User: The target is an N-acetyltransferase domain-containing protein from bacteria.

Target sequence: MNHILPLRDYIDQIHNGKGYATAAVSLCLKKAFNEIGLHRVEAGVMPRNLPSIRVLEKVGFRHEGLAKTYLKINGTWEDHKIFAITAE

Starting binder: MSIDLRSLLGGKLSPEKLEEIAKRVERIIPLFESMGAVLPGIPFNVAEFEFKEGKKEYRLRLRFRFEEQ

Structure prediction before any mutation:
Amino acid sequence: MNHILPLRDYIDQIHNGKGYATAAVSLCLKKAFNEIGLHRVEAGVMPRNLPSIRVLEKVGFRHEGLAKTYLKINGTWEDHKIFAITAE
Amino acid sequence: MSIDLRSLLGGKLSPEKLEEIAKRVERIIPLFESMGAVLPGIPFNVAEFEFKEGKKEYRLRLRFRFEEQ
Repeated sequence: MNHILPLRDYIDQIHNGKGYATAAVSLCLKKAFNEIGLHRVEAGVMPRNLPSIRVLEKVGFRHEGLAKTYLKINGTWEDHKIFAITAE
Repeated sequence: MSIDLRSLLGGKLSPEKLEEIAKRVERIIPLFESMGAVLPGIPFNVAEFEFKEGKKEYRLRLRFRFEEQ
């Protein structure tokens, strides 16, 4: 019989490897594709937000373009890189 | 949050299909909010899905705007 860790203990174990956000987004996407039936999900991210870009890339998002002046952040309209992932 | 798909799609799809789509949309929103909570500064705001009615296939592209309090 397999031993299954409680969800909190699992999250604590992967947090030290900087994998918490990657695991959480991956699980949400599996639900989106397999349970809800989405085909495609998009995310926008400011180019200087390198940590979030790395998570998107680790999950399998592909960079697809630049949205000029996409959102106003702290009084400035900021460009965002557009990433997307599709169901297989 | 509720999205009125009948005003957008009402002449093209059966009432049963519209209800099915509305239920999917309602499940998408908290999922995107959950992903946004672990990746601050990233709006997960576009979803696409495909569905069939009769022999025709349709693609529905939704754009969400999430605001945090």

All structures and binding outcomes here are predicted by a computer model of the interface, not measured.

The first trial is F32->M + G41->N. In the binder, helix residue F32 rests on target V41, and loop residue G41 grazes target G44. What happens?

Expert: Predicted affinity decreases, so the starting design remains the reference. The variant has no reliable pose. Losing the aromatic ring or the flexible glycine could be responsible.

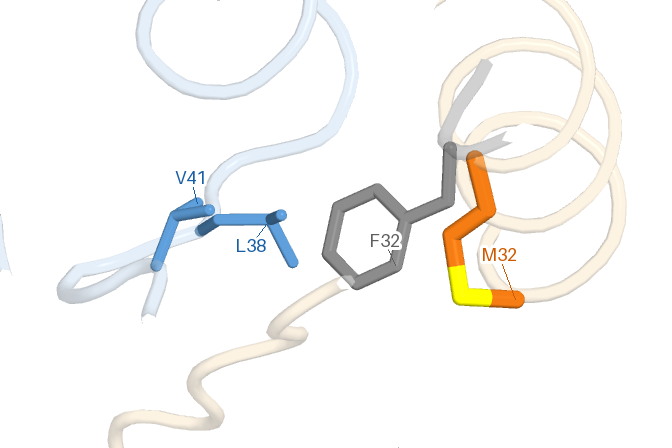
F32->M near target L38 and V41, overlaid on the earlier pose, with the old side chain gray, the new one orange and target residues blue. Here and below, any dashes link polar atoms that lie close in one sampled model; the text goes by what most predictions agree on, which may be fewer bonds.

User: What about P40->S + E48->K? Loop residue P40 brushes target N49 and S52. Strand residue E48 pairs its backbone with target H39 and R40, and lies near the like charge of target E42.

Expert: This variant is inferior by the score, and the model cannot place it confidently. Serine may loosen the loop, or lysine may be repelled by target R40.

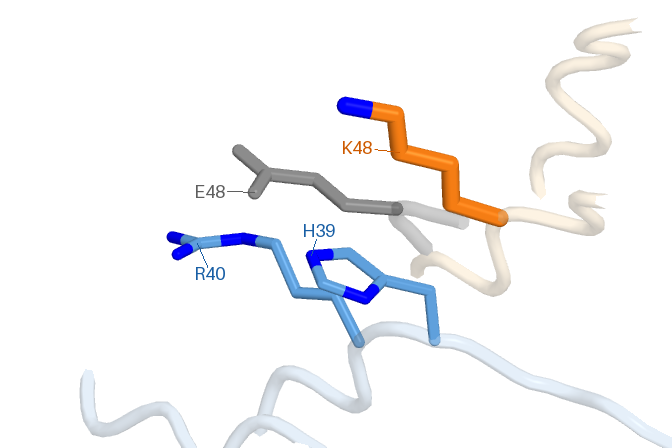
E48->K beside target H39 and R40.

User: Next is P43->V + E48->D. P43, in the loop, hydrogen-bonds backbone to backbone with target G44 and touches L71. E48 still lies along target H39 and R40.

Expert: Predicted affinity increases, and this becomes the reference. V43 keeps proline's contacts, while D48 touches target L38 and bonds to the H39 backbone. Valine may suit an extended chain, and the shorter acid may ease repulsion from target E42, but the two effects cannot be separated.

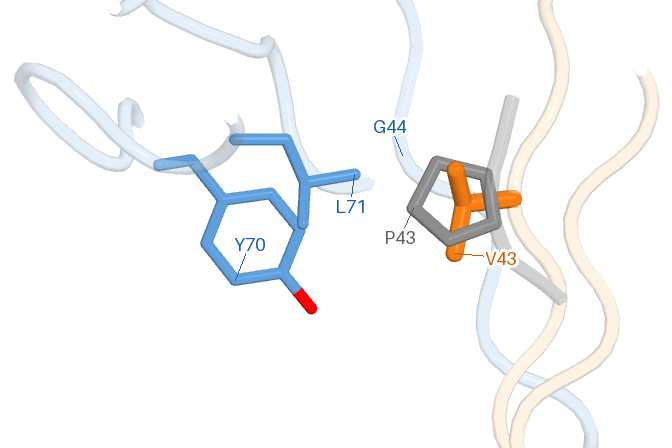
P43->V with target G44, Y70 and L71.

User: How does L39->R + D48->I fare? Loop residue L39 sits against target V25, S52 and V55, and D48 meets target L38 and H39.

Expert: By the score it is inferior. The binder adopts a different pose, where R39 has no stable partner and I48 only skims target Y10, I11 and D12. A charge in leucine's largely nonpolar site is a plausible cause, though isoleucine may contribute.

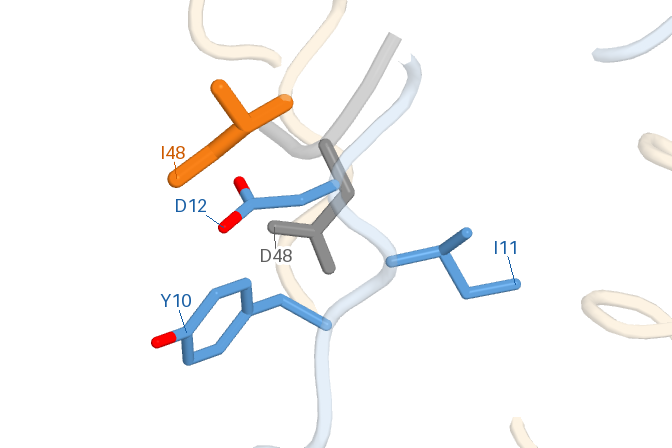
D48->I near target Y10, I11 and D12, with the old binder overlaid on the new pose.

User: And F32->Y + M35->R? On the binder's helix, F32 contacts target L38 and V41, and M35 contacts target V25, C28 and L29.

Expert: Predicted affinity decreases sharply, and no trustworthy pose emerges. Both mutations bring polar groups to a hydrophobic surface, where burying them is probably costly.

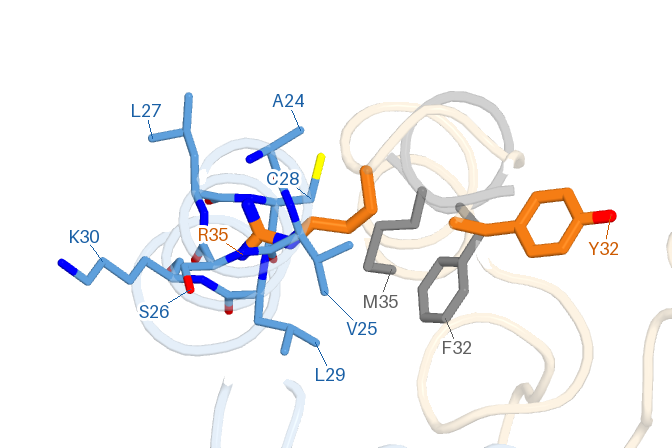
M35->R and F32->Y overlaid on the earlier pose, near target V25, C28 and L29.

User: Now V46->R + F49->L, both in the binder's first strand. V46 touches target L38, while F49 has no consistent contact.

Expert: The pair is superior by the score and is carried forward. R46 lies against target E42 and pairs with its backbone, a bond that binder N45 gives up. L49 settles against target I36, G37 and L38, and binder R27 gains a salt bridge to target E35. The strand appears better seated, which either mutation could explain.

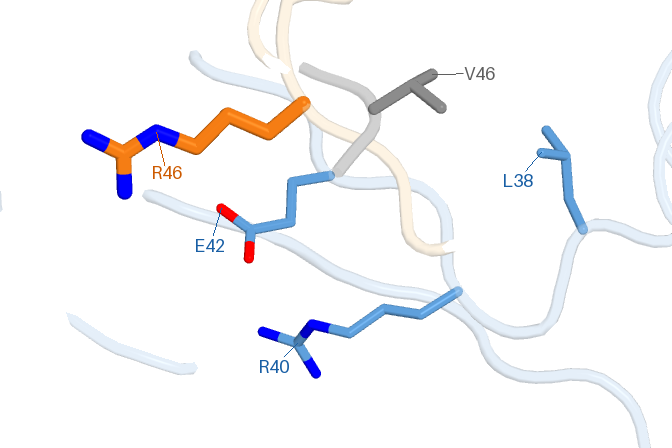
V46->R among target L38, R40 and E42.

User: What does L31->K + S34->D do in the helix? Binder L31 rests on target C28, K31 and A32, and S34 hardly reaches target C28.

Expert: It lowers predicted affinity. D34 touches target L7, while the new lysine loses target C28 and A32 and sits beside the target's own K31. Lost hydrophobic contact and charge repulsion are likely costs, though the aspartate may matter too.

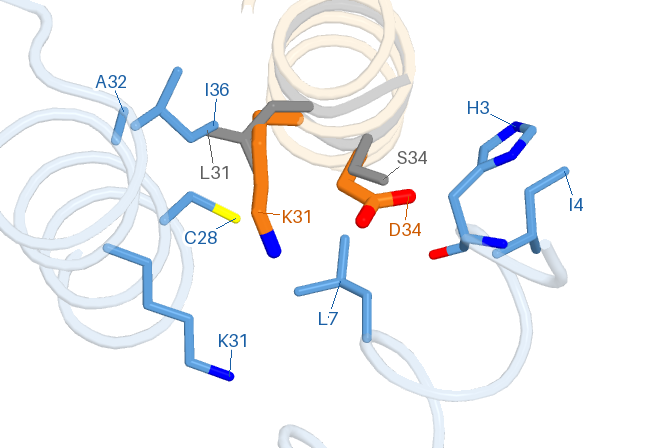
L31->K and S34->D near target L7, C28, K31 and A32.

User: What about L49->Q alone? The leucine covers target I36, G37 and L38.

Expert: The variant is far inferior by the score. Q49 still touches target L38 and hydrogen-bonds to the I36 backbone, but neighboring binder E50 loses its backbone bond to target G37 and its contact with H39. One new hydrogen bond apparently cannot replace leucine's snug fit at this end of the strand.

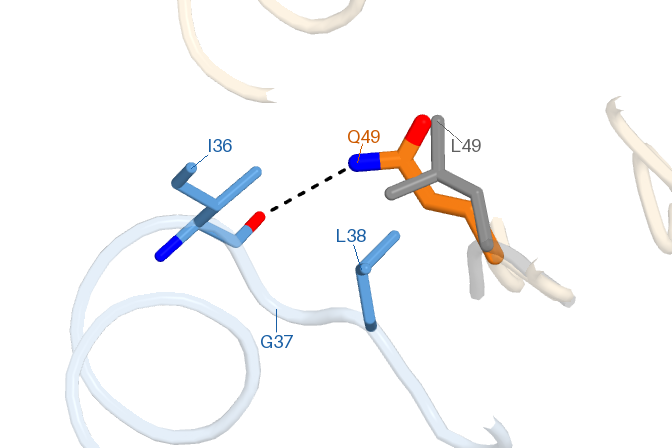
L49->Q beside target I36, G37 and L38.

User: Next comes R24->W. This helix arginine leans on target I36 and hydrogen-bonds to its backbone.

Expert: There is a large decrease in predicted affinity. W24 keeps touching target I36 but loses the hydrogen bond. Binder L49 also loses target I36, and binder E50 its bond to target G37. The bulky ring probably cannot mimic arginine's flexible reach and may crowd the nearby strand.

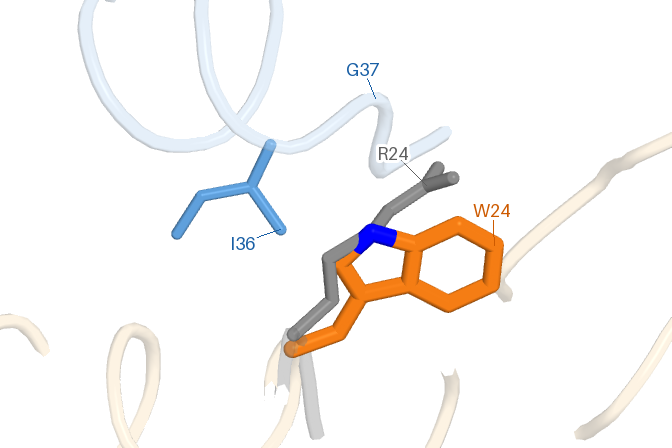
R24->W beside target I36 and G37.

User: How about F32->N + V38->I? F32 lies on target L38 and V41, and V38, further along the helix, touches target A21.

Expert: By the score, this is much inferior. I38 reaches target A21, A24 and V25, but N32 makes no lasting contact, and binder M35, P40 and I42 each lose a partner. I suspect the small polar asparagine leaves a hydrophobic gap, though this trial alone cannot establish that.

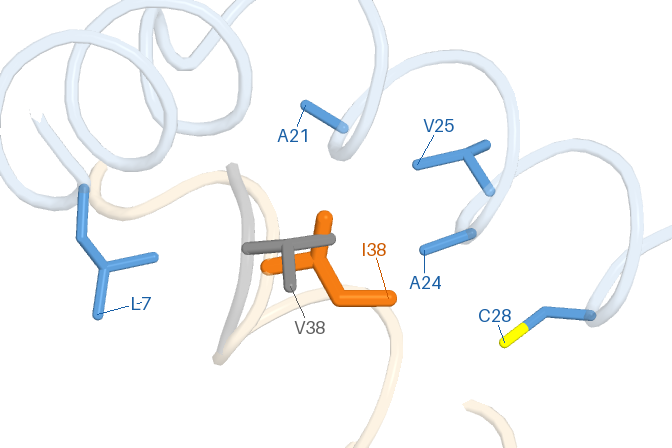
V38->I near target A21, A24 and V25.

User: And R24->P + G41->Q? R24 holds target I36 and its backbone, while G41 lightly touches target G44, V45 and N49.

Expert: Predicted affinity decreases steeply, leaving no dependable pose. Proline cannot supply arginine's hydrogen bond and may distort the helix, while glutamine may hinder a turn that glycine allows.

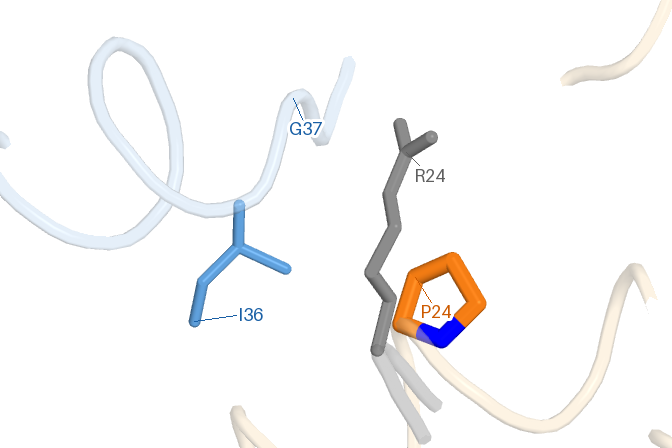
R24->P near target I36 and G37.

User: Next is R46->K + D48->Q. In the reference, R46 pairs backbones with target E42, and D48 with target H39 and R40.

Expert: The two designs are about level by the score, so the reference stays. K46 and Q48 keep the same contacts. Backbone pairing can survive such side-chain swaps, and a negative charge at position 48 seems dispensable.

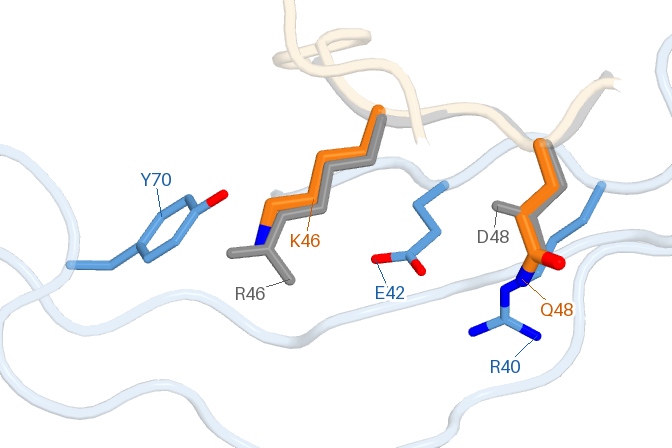
D48->Q and R46->K with target R40, E42 and Y70.

User: What happens with M35->D + P40->E? M35 nestles against target V25, C28 and L29, and P40's backbone now bonds to target N49 and S52.

Expert: Predicted affinity decreases greatly, and the binder's placement becomes uncertain. Aspartate would put a charge on a hydrophobic patch, and removing proline may unsettle the loop. Either could account for the loss.

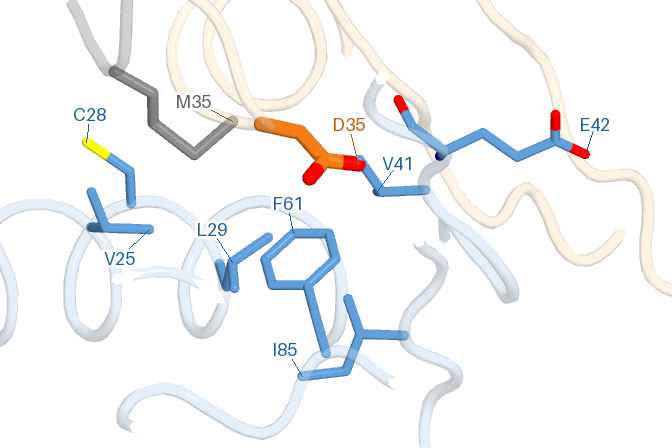
M35->D overlaid on the earlier pose, near target V25, C28 and L29.

User: What about F32->E + F44->Y? F32 covers target L38 and V41, and loop residue F44 contacts target A43 and F61.

Expert: The result is far inferior by the score, with no convincing pose. Both nonpolar sites receive polar groups, which probably fit poorly. Every F32 replacement so far has lost ground, but always alongside another mutation.

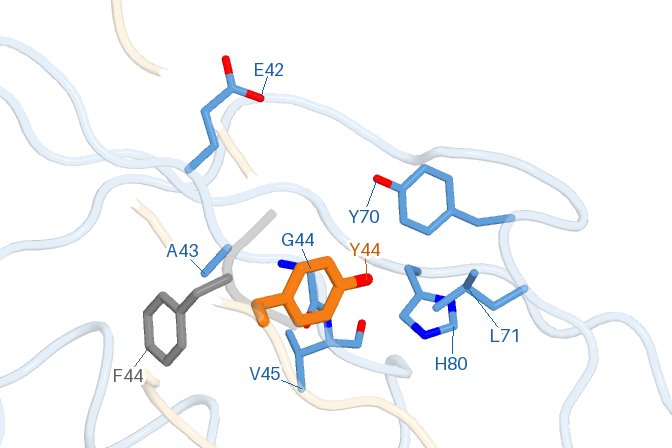
F44->Y overlaid on the earlier pose, near target E42, A43 and G44.

User: Now I42->V. This loop isoleucine touches target V45, S52 and L56.

Expert: Predicted affinity increases, making this the new reference. V42 keeps target V45 and L56 but lets go of S52. Binder L39 and F44 both gain target L56, and binder V38 gains target A24. Removing one carbon seems to let the neighbors settle closer.

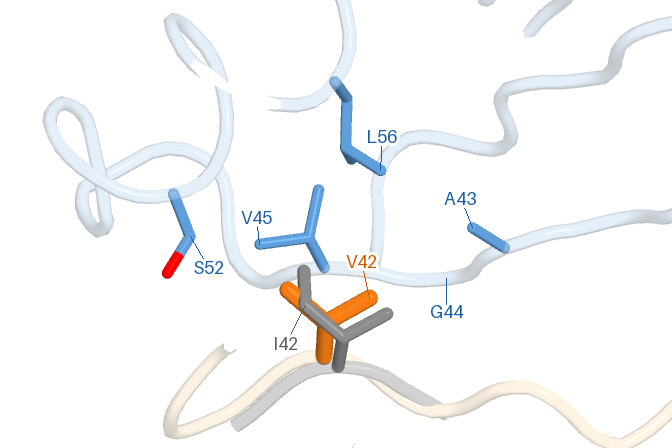
I42->V among target V45, S52 and L56.

User: How does L5->V + R27->E compare? L5, in the first helix, has no regular target contact. R27, in the second, forms a salt bridge with target E35 and touches I36.

Expert: Predicted affinity is essentially unchanged, and neither mutation is kept. V5 stays out of contact, while E27 loses the salt bridge but retains target I36. That charge pair may be too exposed to contribute much.

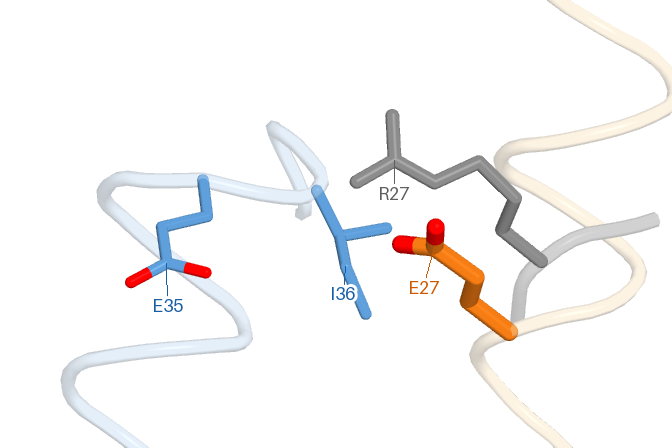
R27->E beside target E35 and I36.

User: And V38->I by itself? The valine now touches target A21 and A24.

Expert: It is roughly equal by the score, so valine stays. I38 adds target V25, but binder M35 loses that same residue and binder L39 loses target S52, an apparent trade. This tolerance points to F32->N as the likelier cause when the two were combined.

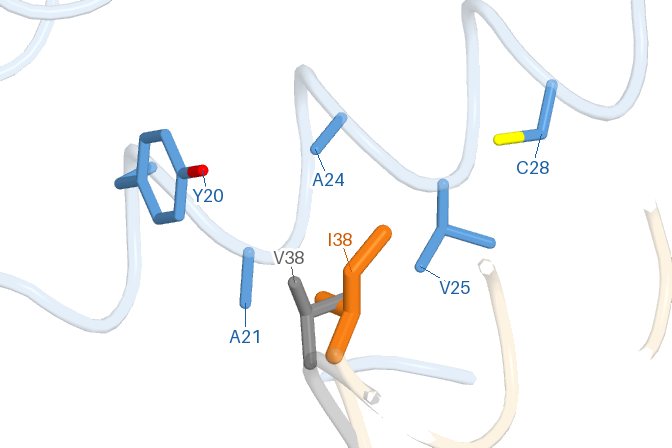
V38->I near target A21, A24 and V25.

User: What about R46->V? The arginine lies against target E42 and pairs with its backbone.

Expert: Predicted affinity decreases strongly, so arginine stays. V46 touches target L38 instead, and the E42 backbone bond passes to binder N45. Binder R24 loses target I36, and binder R27 its salt bridge. Valine could pair with target E42 in the starting design, but here a long, positive side chain seems to hold the strand in place better, consistent with lysine being tolerated.

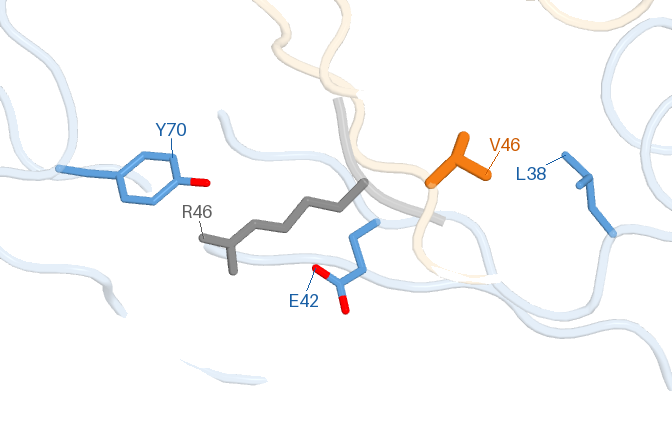
R46->V near target L38, E42 and Y70.

User: Which design is best overall, and what does this target want?

Expert: The best carries I42->V + P43->V + V46->R + E48->D + F49->L. It is far superior to the start by the score, with a confidently predicted interface.

Final binder: MSIDLRSLLGGKLSPEKLEEIAKRVERIIPLFESMGAVLPGVVFNRADLEFKEGKKEYRLRLRFRFEEQ

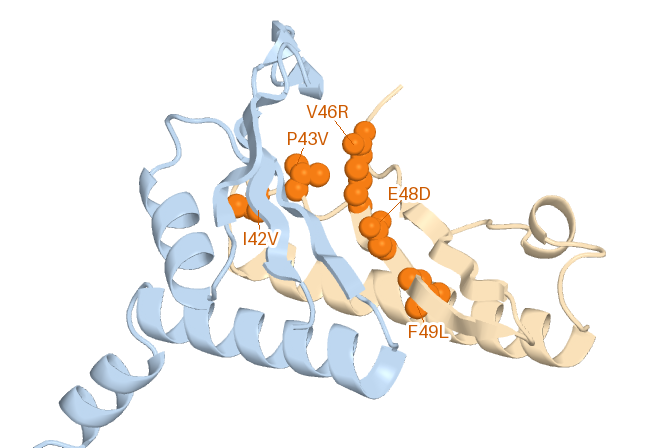
The final complex, with the target pale blue, the binder pale orange and side chains that differ from the start as orange spheres.

The predictions favor a binder that covers the target's hydrophobic surface and pairs with its strand. On the binder's helix, that means nonpolar L31, F32 and M35 against target C28, L29, A32, L38 and V41, plus R24 to reach the backbone of target I36. In the loop, they favor hydrophobic L39 and F44 around a compact V42, all meeting target L56, with the V43 backbone bonded to target G44.

Along the strand, the model prefers arginine or lysine at position 46 beside target E42, accepts aspartate or glutamine at 48, and favors leucine at 49 against target L38. Positions 5, 27 and 38 appear more forgiving.

The clearest mutations to avoid, each tested alone, are R24->W, R46->V and L49->Q. Paired trials also argue, less directly, against replacing P40 or G41 and against polar or charged side chains at binder positions 31, 32, 35, 39 and 44.